# Fitting a minibinder's helix and tail to a polyketide cyclase

One tyrosine on the target, a polyketide cyclase from Nocardiaceae, touches both ends of a 74-residue minibinder: a phenylalanine on its first helix and the valine that ends its tail. All structures and outcomes described here are computed predictions, and none has been measured.

Target sequence: MIEMSVADRVALDALLSRYTGLGDSGRVEEFAALFTEDGVLTVAGRRFVGPDEIVAFAEQSGAAMAAITSLLPGSHHVSSRMTELVSDDSATSQSLFMFVGTSGPDHWGTYRDHLIRIGDGWRFLSRSVRFTGFSPSSGVRGYVESLARS

Starting binder: SFLRLVFELIEALFSGDSERWREVRRRFKEALKKRPPEGDALRILAAVADIEDPKEALKKFRKEYKKVGFSRFV

Backbone model:
């Protein structure tokens, strides 16, 4: 059994919260910097590897969402977070997300993460985003389907 | 639909594939004749769709993106 120190719990919570805050704010370079140099963001099975591809995903996704009528403004809400050490320098996390836009909850799903200690901080080695549902009128469903097919 | 075409345009812009970019931008510009771009995202995409070279189009997109700072993503 590996017990998580208070300092590590605070640092991991901060990392996980910054993903959401930086993403919702369109701060794409800072968002990508939360990942290791070879870190992987997987969205609906589509892999984005390293900072350049992750920045490009954030730019593409942001433009796509902004083009959907009556979706924005909105934000992600994350809950049910479970974070565990696997070793002194590695952890896993899973959580639920829900995007709430102008018409209420639009899409939701799960995050599954692997996290690695680098220096005195933590970074994403990977995050997998899986969608479990969409509101009936969600334009985001179409975008997610296009990601899965490419 | 127009929204699906918008998603194709965005993907083509970031693909680095000149042939794909030229095909999709042509279809997008034709679609715009029937509906003016509304909002920052479509206005930026309309502007970059006038640029034949996809590398230059992406460069302009990124410049304009930084000015607007889209909230996103899925």
């Amino acid at each position: 059994m590996i017990e998580m120190s208070v300092a590590d719990r605070v640092a991991l919570d901060a990392l996980l919260s910054r993903y959401t805050g930086l993403g919702d704010s369109g701060r794409v370079e800072e968002f990508a910097a939360l990942f290791t140099e070879d870190g992987v963001l997987t969205v609906a099975g589509r892999r984005f590897v390293g900072p350049d591809e992750i920045v490009a995903f954030a730019e593409q996704s942001g433009a796509a969402m902004a083009a959907i009528t009556s979706l924005l403004p909105g934000s992600h809400h994350v809950s049910s977070r479970m974070t565990e050490l696997v070793s002194d320098d590695s952890a896993t996390s899973q959580s639920l997300f829900m995007f709430v836009g102008t018409s209420g909850p639009d899409h939701w799903g799960t995050y599954r993460d692997h996290l690695i200690r680098i220096g005195d901080g933590w970074r994403f080695l990977s995050r997998s985003v899986r969608f479990t549902g969409f509101s009936p009128s969600s334009g985001v469903r179409g975008y997610v389907e296009s990601l899965a097919r490419s | 639909s127009f929204l699906r075409l918008v998603f194709e345009l965005i993907e083509a812009l970031f693909s680095g594939d000149s042939e794909r970019w030229r095909e999709v931008r042509r279809r997008f510009k034709e679609a715009l004749k029937k509906r003016p771009p509304e909002g920052d995202a479509l206005r930026i995409l309309a502007a970059v769709a006038d640029i034949e070279d996809p590398k230059e189009a992406l460069k302009k997109f990124r410049k304009e993106y930084k000015k607007v700072g889209f909230s996103r993503f899925v």

That tyrosine is Y143. Nearby, a target helix running from A56 to I68 offers a surface rich in alanine, which the binder covers with L3, F7, I10 and F14 from helix 1, A41 from helix 3, and F61, R62 and Y65 from helix 4. The binder's tail, ending in R72, F73 and V74, reaches into a largely hydrophobic pocket lined by target Y19, F31, F57, M65 and F131. Each mutant is compared with the parent sequence, meaning the best binder so far.

## 1. F7L

Binder F7, on helix 1, lies against target A64, I68, G142 and Y143. F7L is predicted to impair binding severely. Leucine keeps A64 and Y143 but no longer reaches I68 or G142, suggesting that this parent relies on the breadth of the ring.

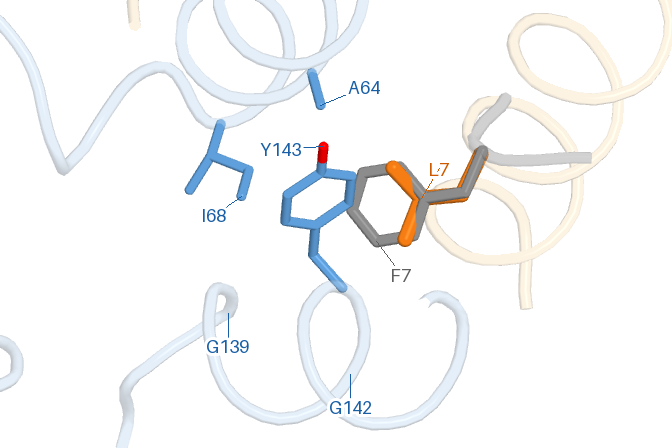
F7L beside target A64, I68, G142 and Y143, with the old side chain gray, the new one orange and target residues blue. Here and below, any dashes link polar atoms that lie close in one sampled model; the discussion ignores those that don't recur across predictions.

## 2. I10F/R62V

On helix 1, I10 touches target Q60, A63 and A64, while R62 on helix 4 forms a salt bridge with target E59. The thing to know about I10F/R62V is that it greatly weakens the modelled interaction. The binder cannot be placed reliably. Crowding by the ring and loss of the charge pair are both plausible causes.

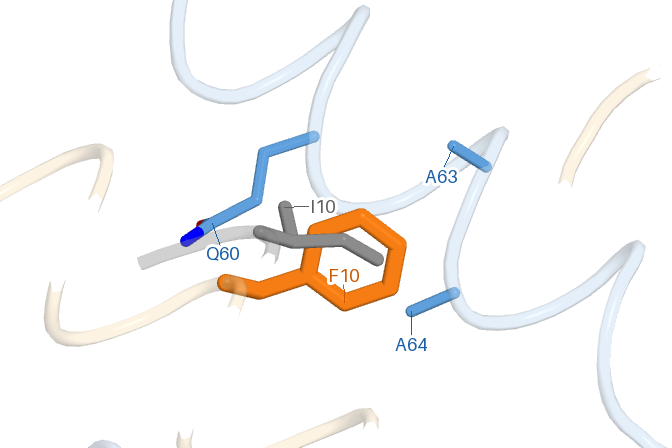
I10F with target Q60, A63 and A64.

## 3. I10A/F14L

Binder I10 covers target Q60, A63 and A64, and F14, a turn along, covers A56, E59 and Q60. After I10A/F14L, the predicted affinity is far lower. No dependable arrangement emerges, perhaps because shrinking both side chains strips too much nonpolar surface from helix 1.

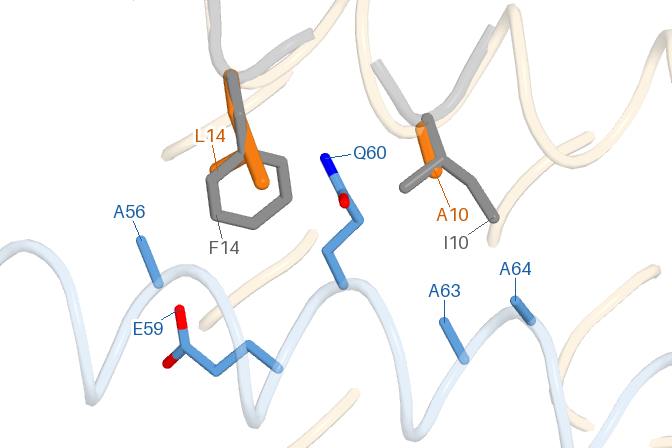
I10A/F14L with target A56, E59, Q60, A63 and A64.

## 4. F7S/F14E

These helix 1 rings sit toward opposite ends of the target helix, F7 by its A64 and I68, and F14 by its A56, E59 and Q60. F7S/F14E is expected to impair binding badly. The geometry of the complex becomes uncertain. Polar replacements presumably bury poorly, and the glutamate could repel target E59, but their effects cannot be separated.

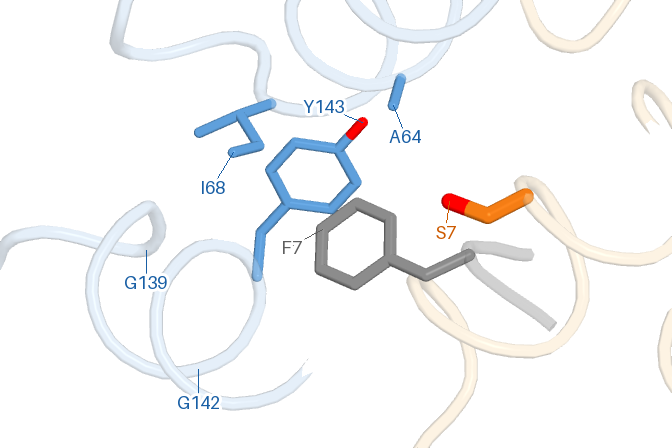
F7S with target A64, I68, G142 and Y143.

## 5. F73L

In the tail, F73 nestles among target Y19, G23, F31, F57, A58 and S61. F73L leaves the predicted strength of the interaction about where it was.

The tail nevertheless rearranges. Leucine moves to target M65, F131, Y143 and V144, with a backbone hydrogen bond to H76. Binder V74 vacates that spot, meets target F57 and hydrogen-bonds through its backbone to Y19 and Y111. Gains and losses seem to cancel, and the parent sequence stays.

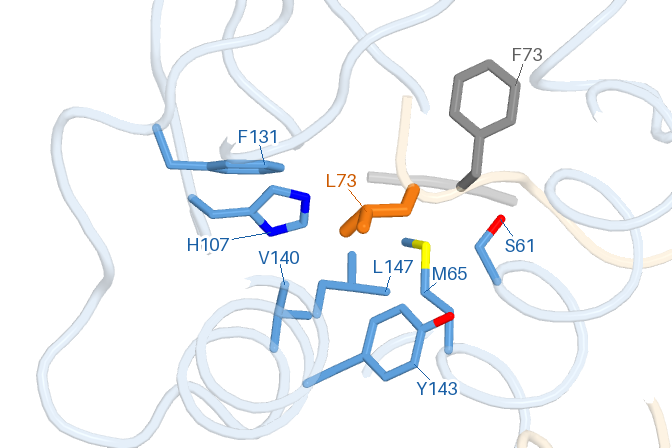
F73L with target S61, M65, F131 and Y143.

## 6. R72T

Tail residue R72 rests against target D24. After R72T, the computed affinity is essentially the same. Threonine touches target G23 and A58 and hydrogen-bonds to the G23 backbone, while binder F73 trades target G23 and F31 for V43 and M65. This looks like an even exchange, and it is not kept.

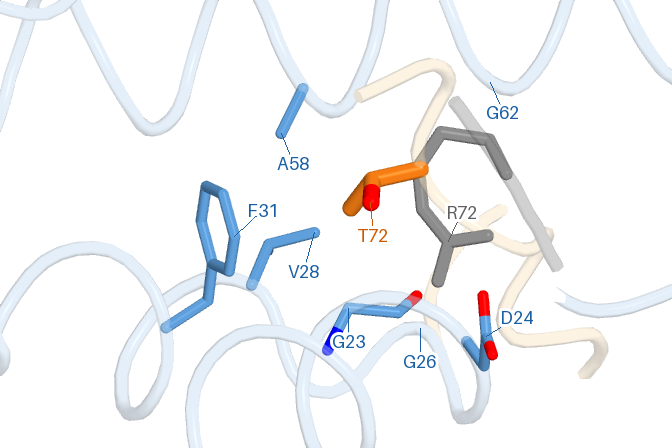
R72T with target G23, D24, F31 and A58.

## 7. F7M/R62M

Binder F7 spans target A64, I68, G142 and Y143, and binder R62 pairs with target E59. F7M/R62M probably impairs binding greatly, according to the prediction. There is no trustworthy placement to inspect. Methionine supplies neither a flat ring nor a charge, so either mutation could be responsible.

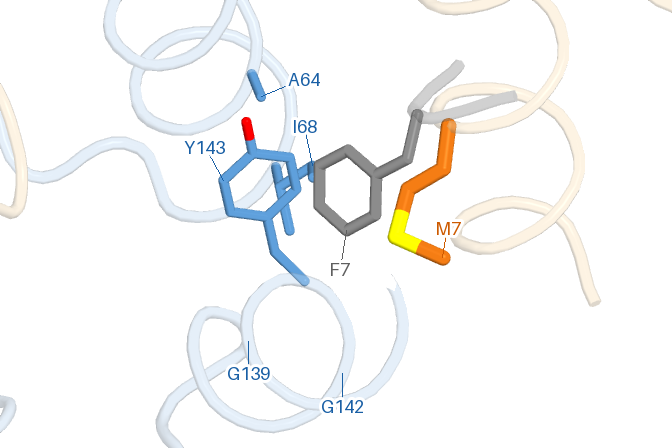
F7M with target A64, I68, G142 and Y143.

## 8. V74I

The binder's last residue, V74, touches target M65, F131 and Y143. The thing to know about V74I is that it leaves predicted binding much as it was. Isoleucine adds target F57, S61 and V140 and a backbone hydrogen bond to S61, while binder F70 loses target G62. The pocket apparently accepts the extra carbon without rewarding it, and valine stays.

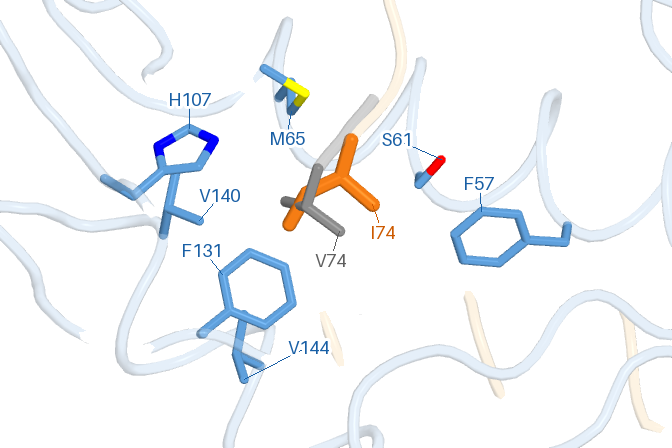
V74I with target F57, S61, M65, F131 and V140.

## 9. R72P/F73L

In the tail, R72 leans on target D24, and F73 fills the side of the pocket around target Y19, F31 and F57. After R72P/F73L, the predicted affinity is higher, and this becomes the parent sequence.

Proline settles on target G23 and A58. Leucine reaches target M65, F131, Y143 and V144, its backbone hydrogen-bonding to S61 and H76, and binder V74 gains target F31, L41 and V43. The salt bridge from binder E11 to target R46 is lost. Since F73L alone is neutral, the gain seems to need the change at 72, by itself or by supporting the rearranged tail.

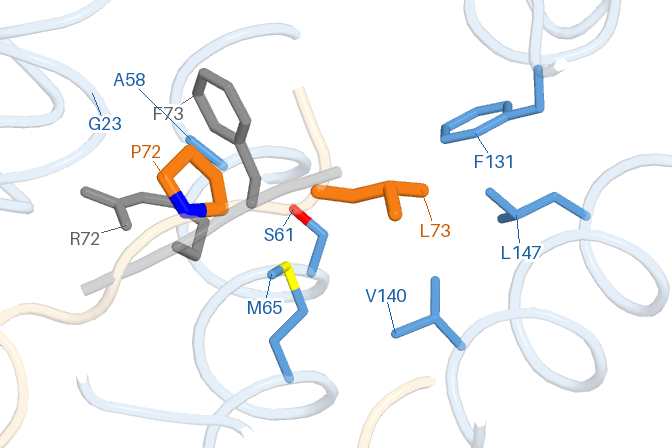
R72P/F73L with target G23, A58, S61, M65 and F131.

## 10. S71P

Tail residue S71 now hydrogen-bonds to target D24 and the backbone of target G74, and touches target F99. S71P is predicted to improve binding, and it is carried forward. Proline gives up those bonds and lies against target D24, L72 and F99, while binder V74 loses target F31 and L41. Nonpolar contact and a stiffer backbone may outweigh hydrogen bonds that water could supply equally well.

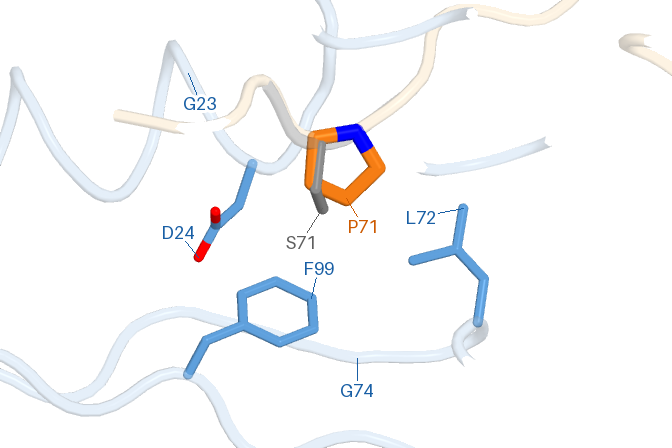
S71P with target D24, L72, G74 and F99.

## 11. F7L

In the current parent sequence, F7 on helix 1 contacts target A64, I68 and Y143. Here F7L leaves the modelled interaction about as strong, and it is not adopted. Leucine again keeps A64 and Y143 and loses I68, so the local contacts do not explain the contrast with the first mutant. Possibly the remodelled tail makes the binder less dependent on this ring.

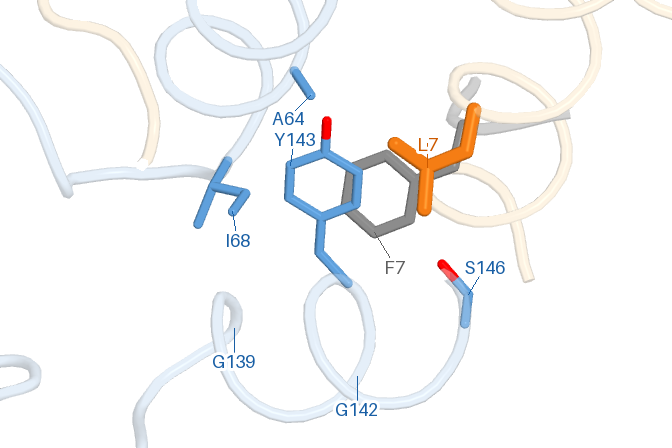
F7L with target A64, I68, Y143 and S146.

## 12. G69L

Binder G69, in the loop leading into the tail, only grazes target G26. After G69L, the expected affinity is lower. Leucine makes fuller contact with G26, but binder L73 loses target V144 and its hydrogen bond to H76, despite small gains elsewhere. Glycine may permit a backbone turn that seats the tail properly.

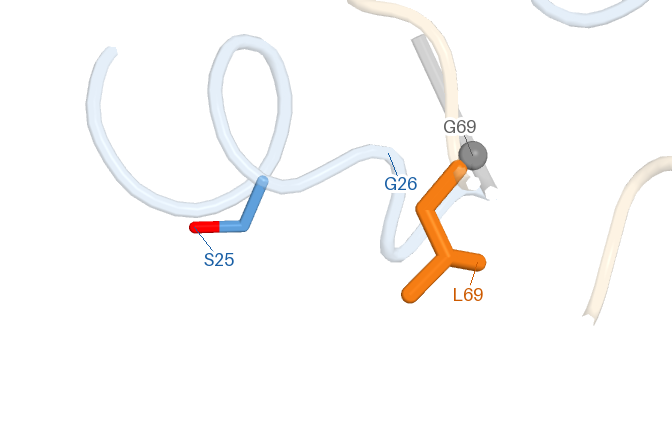
G69L with target S25 and G26.

## 13. F70I/P71Q

In the tail, F70 covers target G62, A63, A66 and L72, and P71 meets target D24, L72 and F99. In the model, F70I/P71Q impairs binding. Isoleucine shifts to target E59 and G62 with a backbone hydrogen bond to G26, and glutamine keeps target L72 and bonds to the G74 backbone. The new bonds apparently fail to repay the lost ring contacts, though neither mutation is tested alone.

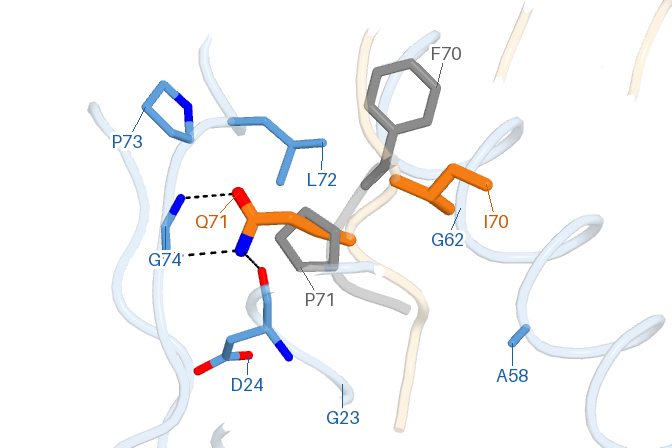
F70I/P71Q with target D24, G62, L72 and G74.

## 14. P72I

Tail residue P72 sits on target G23 and A58. The thing to know about P72I is that it hardly alters predicted binding. Isoleucine holds both contacts, adds target F31 and makes a backbone hydrogen bond with G23. Proline is retained, but its ring seems dispensable when another nonpolar residue covers the same patch.

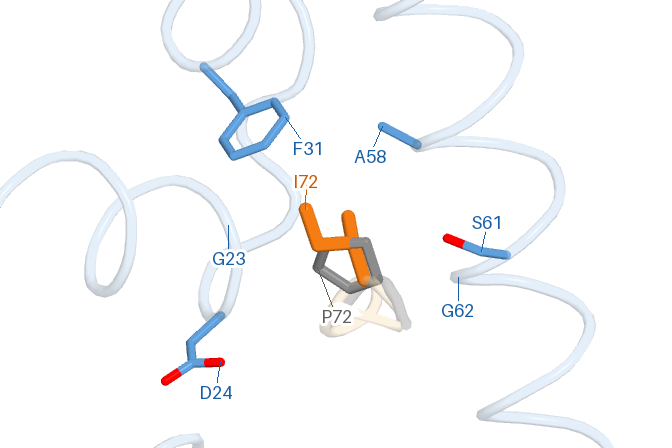
P72I with target G23, F31 and A58.

## 15. G69L/L73A

Binder G69 skims target G26, while binder L73 lodges against target F131, Y143 and V144, its backbone bonded to S61 and H76. After G69L/L73A, the computed affinity is far lower. The new leucine touches G26, and alanine manages only target M65, Y143 and the S61 bond. The drop exceeds that of G69L alone, which suggests an added cost for underfilling the pocket.

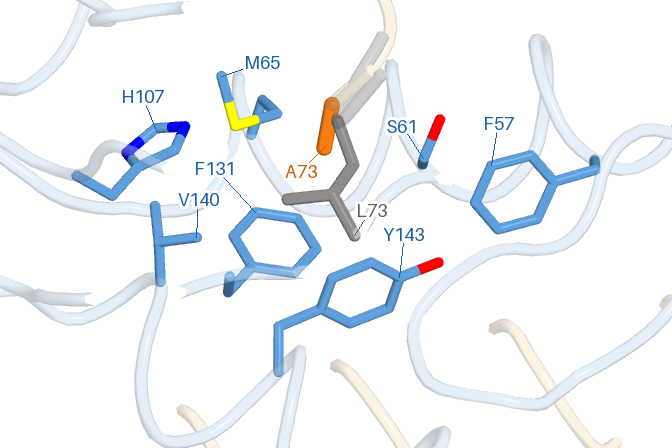
L73A with target S61, M65, F131 and Y143.

## 16. R62I/L73F

On helix 4, R62 pairs with target E59, and in the tail L73 contacts target F131, Y143 and V144. R62I/L73F is predicted to impair binding. Isoleucine still touches E59 but cannot form a salt bridge, and phenylalanine returns to target G23, F31, A58 and S61, much as in the starting binder. The lost charge, the relocated side chain or both may be to blame.

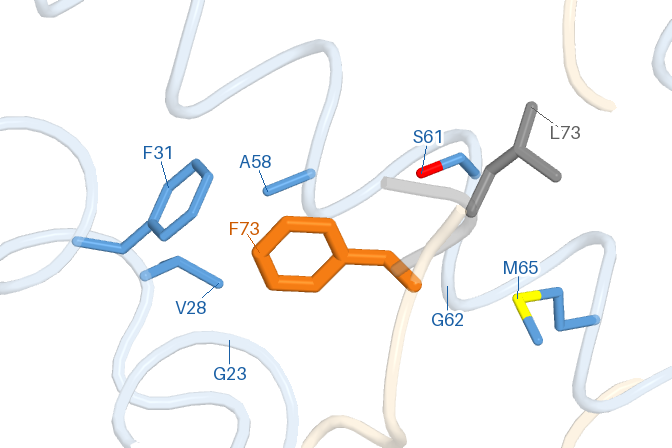
L73F with target G23, F31, A58 and S61.

## 17. F14W

On helix 1, F14 lies across target A56, E59 and Q60. The thing to know about F14W is that it weakens the modelled interaction. Tryptophan touches the same residues, so the contacts offer no clear explanation. The larger ring may simply fit this surface less comfortably.

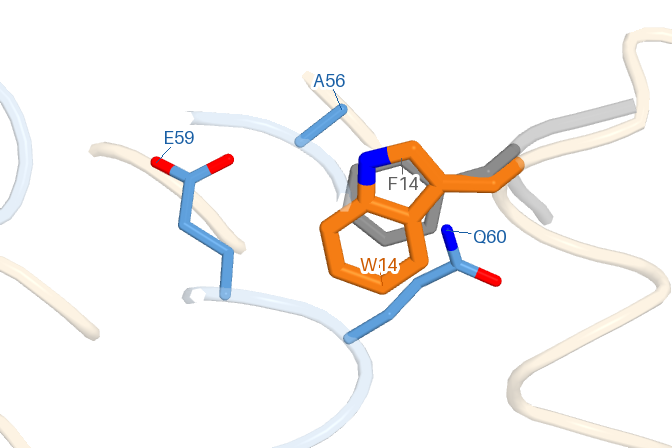
F14W with target A56, E59 and Q60.

## 18. A41Q

Binder A41, on helix 3, faces target A66. After A41Q, the predicted affinity is much lower. Glutamine touches target A63, A66 and A67 and hydrogen-bonds to the A63 backbone, so lost contact is not the explanation. A long polar side chain may be costly to bury where the helices approach so closely.

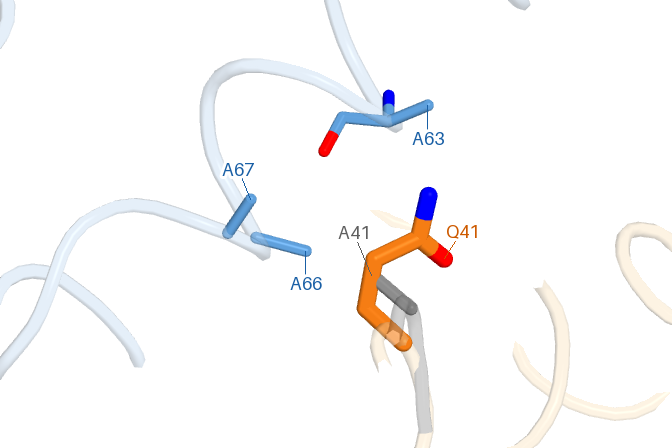
A41Q with target A63, A66 and A67.

## 19. L73I

Tail residue L73 sits against target F131, Y143 and V144, with backbone hydrogen bonds to S61 and H76. L73I probably makes no difference to predicted binding. Isoleucine preserves those bonds and both aromatic contacts, exchanging target V144 for F57, S61, M65 and V140. Either branched side chain seems to fill the space adequately, and leucine stays.

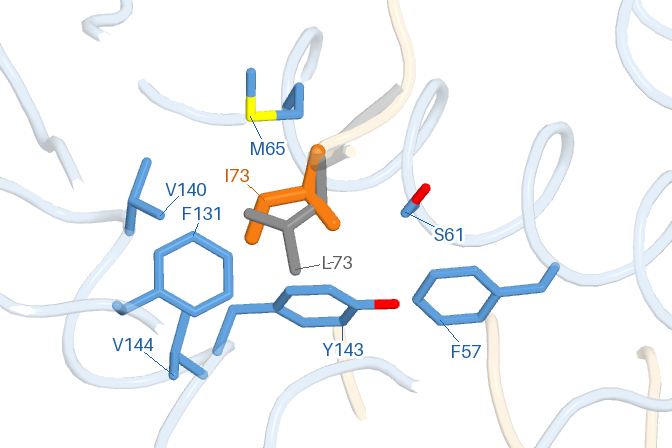
L73I with target F57, S61, M65, F131, V140 and Y143.

## What this target wants from a binder

The best design by prediction carries S71P/R72P/F73L, and its interface is modelled with confidence.

Final binder: SFLRLVFELIEALFSGDSERWREVRRRFKEALKKRPPEGDALRILAAVADIEDPKEALKKFRKEYKKVGFPPLV

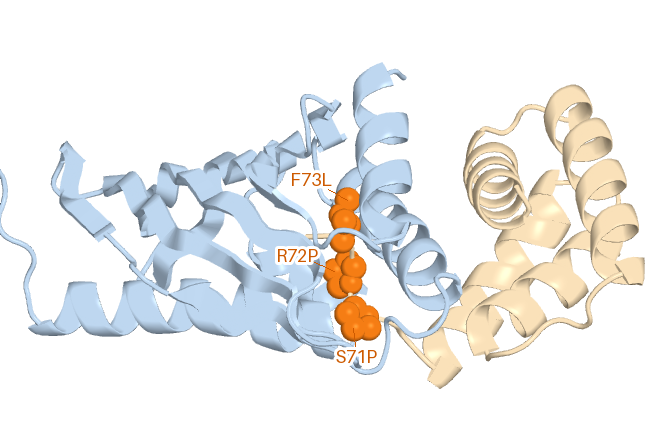
The final complex, with the target pale blue, the binder pale orange and the side chains of S71P/R72P/F73L as orange spheres.

The predictions favor a nonpolar tail fitted into the pocket. That means proline at binder position 71 against target L72 and F99, proline or isoleucine at 72 over target G23 and A58, and leucine or isoleucine at 73 against target F131 and Y143. The tail's backbone supplies the polar contacts, from binder L73 to target S61 and H76, and from binder V74 to target Y19 and Y111.

Outside the pocket, they favor phenylalanine at binder position 14, a small alanine at 41 and glycine at 69. Phenylalanine is the safer choice at 7, where leucine is tolerated only with the remodelled tail. Binder I10, F70 and R62, with its salt bridge to target E59, also look worth keeping, although that evidence comes only from paired mutations.

The changes to avoid, by these predictions, are shrinking several helix 1 contacts together or making them polar, enlarging positions 14, 41 or 69, and cutting position 73 down to alanine. Added contacts or hydrogen bonds alone are a poor guide to predicted affinity at this site.